# Antibody Fv design against an archaeal Roadblock/LAMTOR2 domain-containing protein

Target sequence: METKSEKLLSELKKLANVGGIEGSAVVARNGLIIASDLPRDVDERRLGAMSATMMGAVETAAITLNKGTIKRVTAEIEKAILVAMGAGKKAVLVVSASPDANLGMLMVEMEERVKNIMEILGV

Starting Fv: VH: EVQLVQSGAEVKKPGSSVKVSCKASGYTKSALESSWVRQAPGQGLEWMGVILLGFGKTNYAQKFQGRVTITADESTSTAYMELSSLRSEDTAVYYCARDSLDIVGGYGYWGQGTLVTVSS VL: NFMLTQPHSVSESPGKTVTISCTRSSGNILANPVQWYQQRPGSAPTTVIYEYTKRPSGVPDRFSGSIDSSSNSASLTISGLKTEDEADYYCQSNDNLLQVSVFGGGTKLTVL

In silico complex, binder last:
Amino acid sequence: METKSEKLLSELKKLANVGGIEGSAVVARNGLIIASDLPRDVDERRLGAMSATMMGAVETAAITLNKGTIKRVTAEIEKAILVAMGAGKKAVLVVSASPDANLGMLMVEMEERVKNIMEILGV
Amino acid sequence: EVQLVQSGAEVKKPGSSVKVSCKASGYTKSALESSWVRQAPGQGLEWMGVILLGFGKTNYAQKFQGRVTITADESTSTAYMELSSLRSEDTAVYYCARDSLDIVGGYGYWGQGTLVTVSS
Amino acid sequence: NFMLTQPHSVSESPGKTVTISCTRSSGNILANPVQWYQQRPGSAPTTVIYEYTKRPSGVPDRFSGSIDSSSNSASLTISGLKTEDEADYYCQSNDNLLQVSVFGGGTKLTVL
């Protein structure tokens, strides 16, 4: 029988099929990594802490603006695109991709993965 | 309704260890985090650490690094906190706490507390 | 990590309103949601406010939470104060950089 950790990793591996994706992780809102498929040179602990912090800050900004709930956060970096989506209230799906990745396909695929991740976490 | 039921009070000698259990009963919602918080007599609440249920990932307050171990047994819905090398200042009520579906970043359920007394 | 500072004690008469502050020492109060817990003597804490302002089911609407960004603080306000509100109150938030939870020092509310 497949564990929750194995099921989550399987969902992350499906993201690798989208061209340009460099890595992904499921992060608890306290910053701890639940599951990851990241390059070895990426500091998972730091990524988890920063992803949770970023998501929390933007969620608070959305409340302050009274413009509804956050759908996703996208950050463009010189050599990467970072995309984060809430996986229910308890987790965040974060993806790093090359700047030339198909952002539209990435977002659609992330939405599908989030649905499955939420089911696995029981949210 | 969800209840967190902790093991009973303990009296321990300095230098020994204690292991407190916290069993969830009446489950109706998913919890991801099982945390431990203690309170010395007349003092405030002090966070000790957390475990991610089902995943085994932990983090501890720096003060307790090397002395605390938090574990969980998913088959019995029970979390454990073990504190070693006990000193008299470890005398406190130890609480387990869990998130609920609606409360994230905090705690929706608290155990009744377990008094641990460390005396010679 | 940051500290959350609360007044040591507050007192007020029944029927009146009391406000308890929770000031964050570094970083922004808005970065991590603030929760409030009530603890009556001899009992475990219970949650009265989460995510700055939200009430769990069963908590009376005379309990409310607020944010003051200029003072980097969150507050718990109890209106229509009742004698059963006499308790210790704790705020709490997360430090995601250290991946720990932080409690305020606690406030003893006396209802006279």

The site centred on the target's A28–I34 segment, flanked by a helical patch (K4, S5, L8, L121), a helical stretch from R45 to T60, and the loop lysines K89 and K90.

Binder residues are marked HC (heavy chain) or LC (light chain), and unmarked residues are the target's. Numbering is sequential along each chain. Nothing here rests on binding measurements: all structures and outcomes were predicted.

## Step 1: HC N59D

HC N59D, in CDR-H2, was expected to hurt and was dropped. The aspartate kept the asparagine's contact with L32 and added a salt bridge to R45. Elsewhere, K90 lost a backbone hydrogen bond with HC S30 and its contact with HC V104, which may have outweighed the new charge pair.

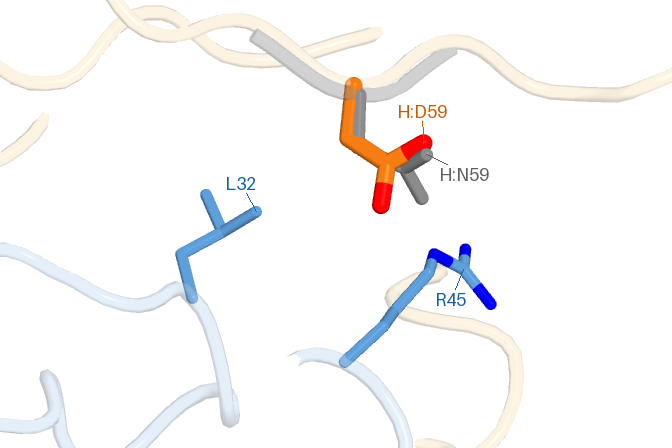
HC N59D beside target L32 and R45, with the old side chain gray, the new one orange and target residues blue. These views use one predicted model apiece and draw its polar contacts as dashes; the discussion ignores those that don't recur across predictions.

## Step 2: HC L52F + LC N96L

Together, HC L52F + LC N96L were expected to hurt, so neither was kept. In CDR-H2, the phenylalanine stayed against L32 but traded A28 for N30. In CDR-L3, the leucine retained N30 and also reached A49, A52 and T53. The same K90 contacts disappeared as in step 1. Neither change could be blamed individually.

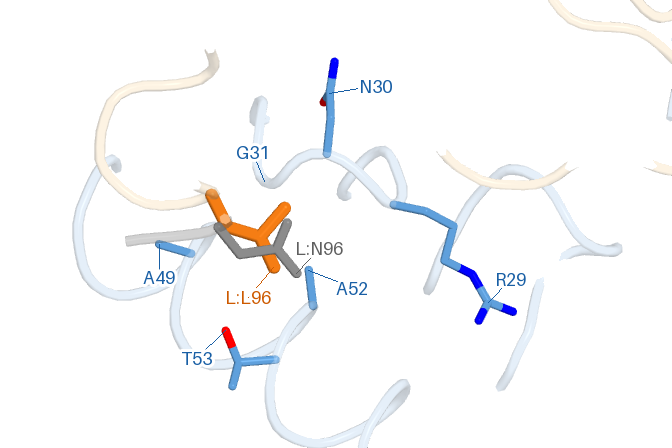
LC N96L among target N30, A49, A52 and T53.

## Step 3: HC F55E + HC T58Y

The CDR-H2 pair HC F55E + HC T58Y was expected to hurt and was discarded. HC F55 had rested against K4, S5, L8, I34 and L121, whereas glutamate reached only S5, with which it hydrogen-bonded. HC position 58 merely grazed L32 with either residue. Putting a charge on a largely nonpolar patch was a plausible cost, although K90 contacts were again lost too.

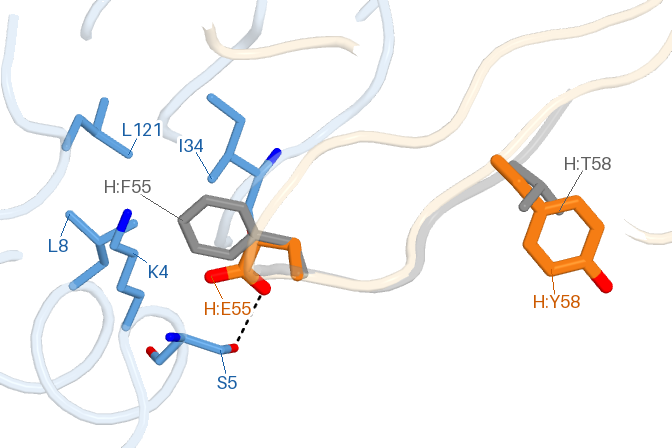
HC F55E + HC T58Y with target K4, S5, L8, I34 and L121.

## Step 4: LC N96T

LC N96T was expected to help and entered the parent sequence. The asparagine had leaned on N30; threonine kept that contact, touched A52 and T53, and hydrogen-bonded to T53. Its methyl and hydroxyl groups probably suited this partly polar helix face. LC L97 also reached T53, while HC N59 gained a hydrogen bond to R45 and LC Q99 one to the R45 backbone.

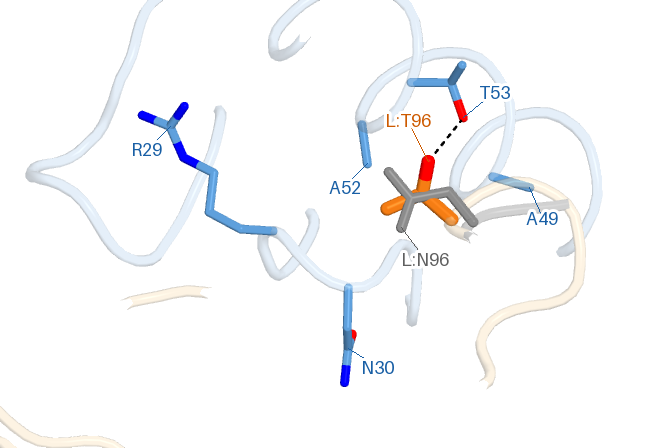
LC N96T near target N30, A52 and T53.

## Step 5: HC K29E

HC K29E, in CDR-H1, was expected to make little difference, and the parent sequence stood. The lysine had only brushed K4, L121 and G122, and the glutamate brushed L121 alone. The position seemed too peripheral for a charge reversal to matter.

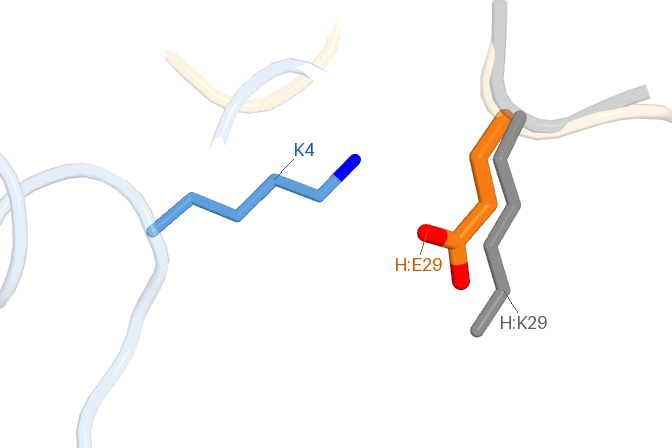
HC K29E and target K4.

## Step 6: HC F55L + LC L30Y

Combining HC F55L + LC L30Y was expected to hurt, and both were set aside. The smaller HC L55 retained K4 and I34 but gave up S5, L8 and L121. In CDR-L1, tyrosine reproduced the old leucine's packing and backbone hydrogen bond with T60. This pointed toward the missing HC ring, though the pair could not establish it.

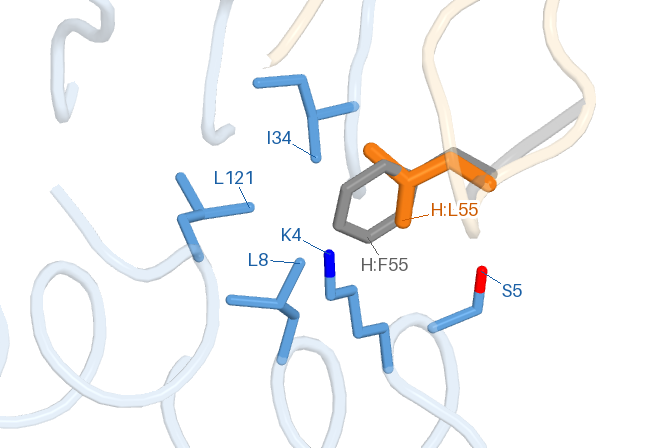
HC F55L with target K4, S5, L8, I34 and L121.

## Step 7: HC G105L

The CDR-H3 change HC G105L was expected to help and was carried forward. Glycine had made no lasting target contact, while leucine lay against R29 and N30. Even polar residues offer surface for packing, and filling the space beside them probably explained the gain. HC E33 also acquired a hydrogen bond to N30, although LC T96 lost touch with A52.

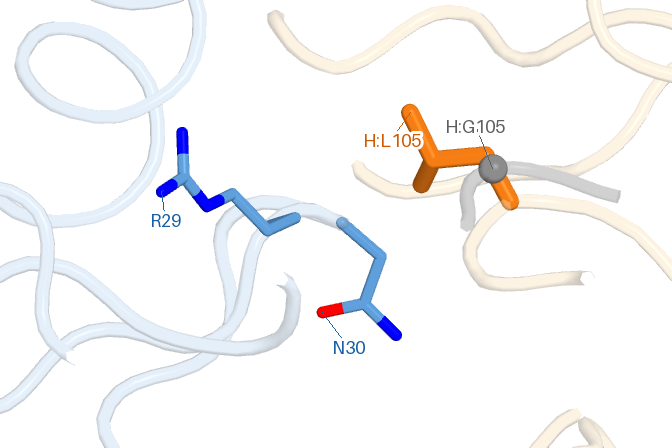
HC G105L beside target R29 and N30.

## Step 8: LC T96N

The reversion LC T96N was expected to hurt, so threonine stayed. Asparagine still touched N30 but hydrogen-bonded to the R29 backbone in place of T53. LC L97 lost T53 too, HC L52 lost A28, and the K89 salt bridge passed from LC E51 to HC D102. Along with step 4, this suggested that the hydrogen bond to T53 was the more useful one.

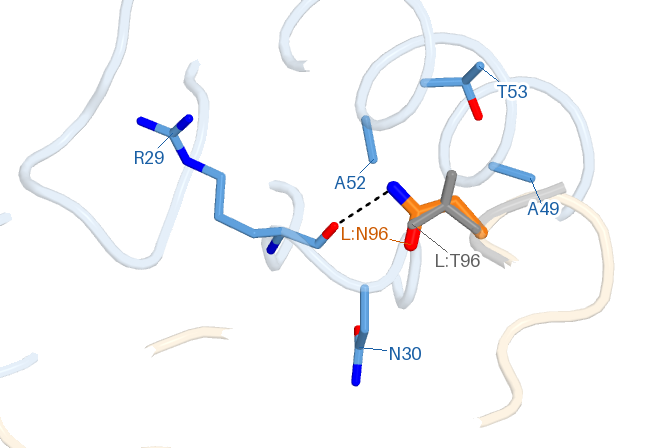
LC T96N with target R29, N30 and T53.

## Step 9: HC T58Y + HC N59V

HC T58Y + HC N59V was expected to be roughly neutral and was not adopted. Both original residues had hydrogen-bonded with R45, and both bonds vanished. Valine preserved the packing against L32, which tyrosine only skimmed. The bonds to R45 therefore looked dispensable, unless the changes compensated in some way the contacts did not show.

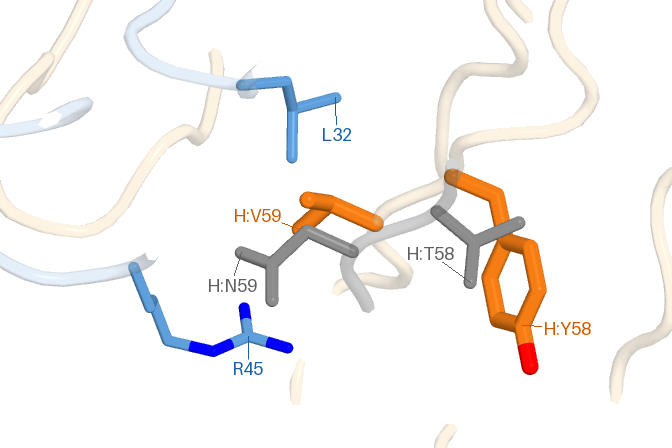
HC T58Y + HC N59V near target L32 and R45.

## Step 10: HC S30N

No appreciable effect was expected from HC S30N in CDR-H1, and the parent sequence kept serine. Either residue made a backbone hydrogen bond with K90, so this interaction appeared indifferent to the exchange of small polar side chains.

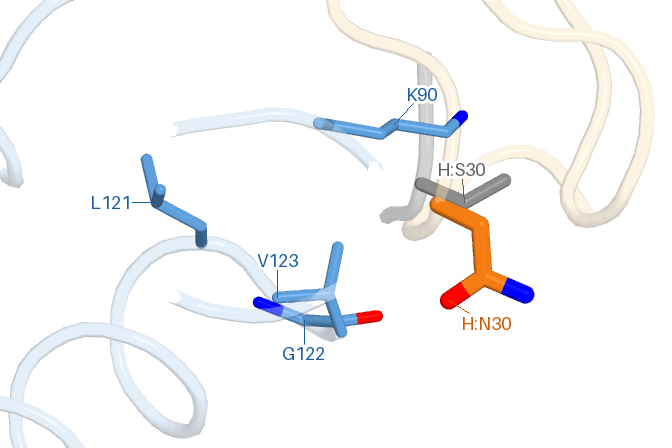
HC S30N with target K90, L121, G122 and V123.

## Step 11: HC L52N

HC L52N was expected to hurt and went no further. Leucine had nestled against A28, L32 and I34. Asparagine exchanged that packing for a hydrogen bond to the I33 backbone, and HC L32 also lost contact with target I34. The two side chains are similar in size, so the likely problem was a polar amide on a hydrophobic surface.

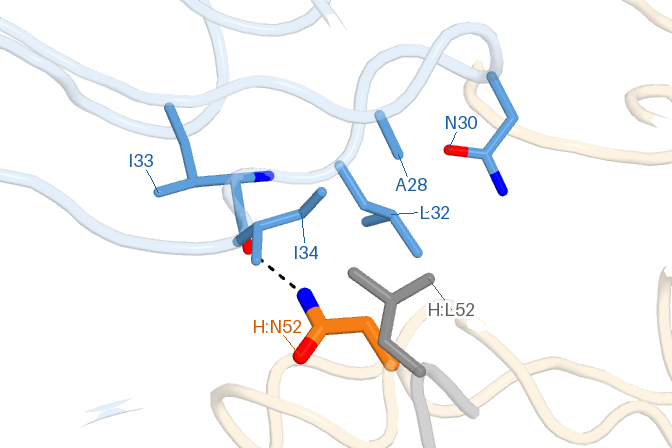
HC L52N among target A28, L32, I33 and I34.

## Step 12: HC K57T + HC V104Q

HC K57T + HC V104Q was expected to help, and both joined the parent sequence. In CDR-H2, HC K57 had hydrogen-bonded to the I33 backbone in the starting design but by now made only glancing contacts. The shorter threonine restored that bond and packed against L32.

In CDR-H3, glutamine kept the valine's contacts with R29 and K89 and replaced its packing against K90 with a backbone hydrogen bond. HC I103 gained a backbone bond with K90 as HC S30 lost one. Either change, or both, could have supplied the benefit.

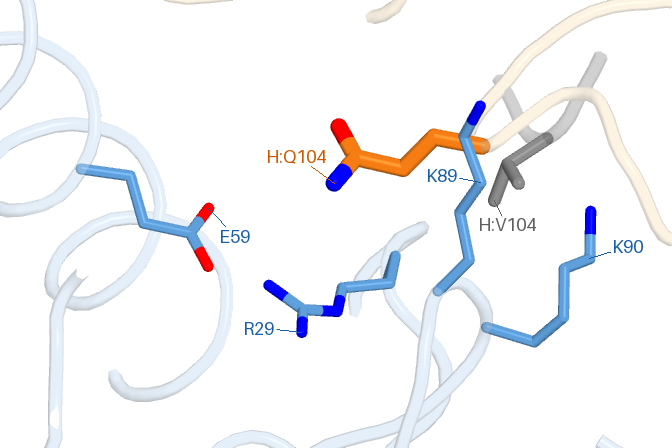
HC V104Q with target R29, E59, K89 and K90.

## Step 13: HC F55L

On its own, HC F55L was expected to hurt, and phenylalanine remained. As in step 6, leucine held K4 and I34 but fell short of S5, L8 and L121. HC L52 also lost I34. With the change isolated, hydrophobicity alone appeared insufficient, and the patch seemed to need the breadth of the phenyl ring.

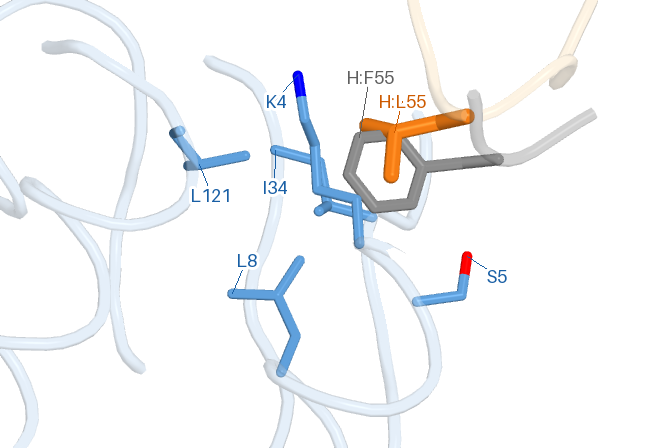
HC F55L beside target K4, S5, L8, I34 and L121.

## Step 14: HC F55H + HC D99E

HC F55H + HC D99E was expected to hurt badly and was rejected. Histidine touched S5 and I34 and hydrogen-bonded to the I34 backbone, but lacked the phenylalanine's contacts with K4, L8 and L121.

In CDR-H3, glutamate preserved the aspartate's salt bridge to K90, and HC L101 reached V123, yet HC Q104 lost its hold on R29, K89 and K90. The longer acid may have displaced the loop while the more polar ring weakened a separate patch, but their shares could not be separated.

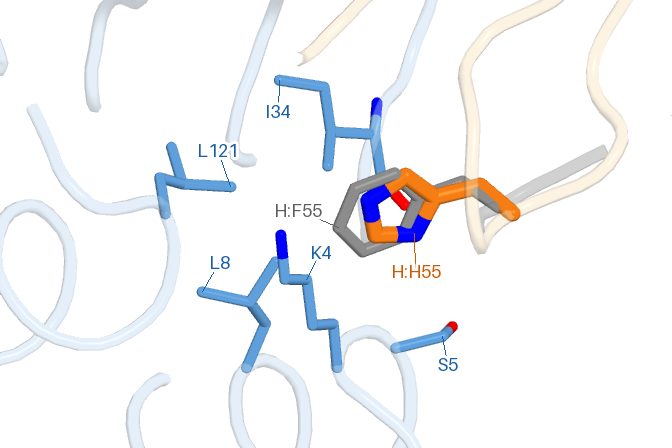
HC F55H with target K4, S5, L8, I34 and L121.

## The resulting design

The best design came from step 12 and carried HC K57T + HC V104Q + HC G105L + LC N96T. Together these changes were expected to help greatly relative to the start, and the interface was modelled with confidence.

Final Fv: VH: EVQLVQSGAEVKKPGSSVKVSCKASGYTKSALESSWVRQAPGQGLEWMGVILLGFGTTNYAQKFQGRVTITADESTSTAYMELSSLRSEDTAVYYCARDSLDIQLGYGYWGQGTLVTVSS VL: NFMLTQPHSVSESPGKTVTISCTRSSGNILANPVQWYQQRPGSAPTTVIYEYTKRPSGVPDRFSGSIDSSSNSASLTISGLKTEDEADYYCQSNDTLLQVSVFGGGTKLTVL

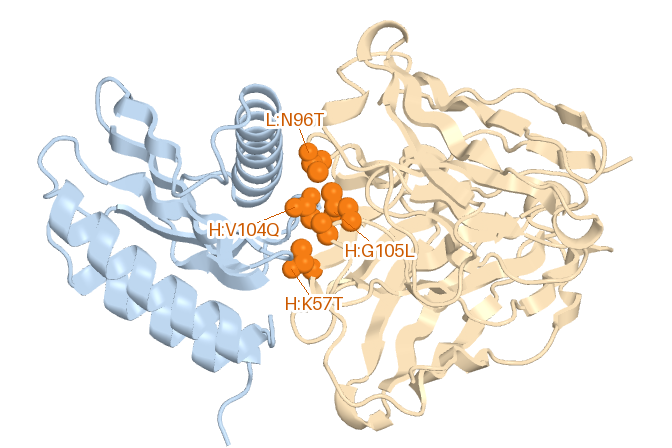
The whole final complex, with the target pale blue, the binder pale orange and side chains that differ from the start as orange spheres.

## What the target wanted from a binder

The predictions favored a hydrophobic centre in CDR-H2: phenylalanine at HC 55 spanning K4, S5, L8, I34 and L121, and leucine at HC 52 against A28, L32 and I34. Around it, they favored leucine at HC 105 to cover R29 and N30, and the small hydroxyl-bearing threonine at LC 96 to hydrogen-bond with T53. HC T57 and HC Q104 were favored as a pair. The best model also matched K90 with HC D99 and K89 with LC E51, supported by backbone hydrogen bonds along CDR-H3, although neither acid was tested alone.

The changes tried at HC 29 and HC 30 offered little. The predictions argued against smaller or more polar residues at HC 55, asparagine at HC 52 or LC 96, and aspartate at HC 59. HC L52F, HC D99E, LC L30Y and LC N96L appeared only in unfavorable pairs, so their individual effects remained unknown. Above all, the predictions favored keeping the broad nonpolar packing of CDR-H2 over exchanging it for a hydrogen bond.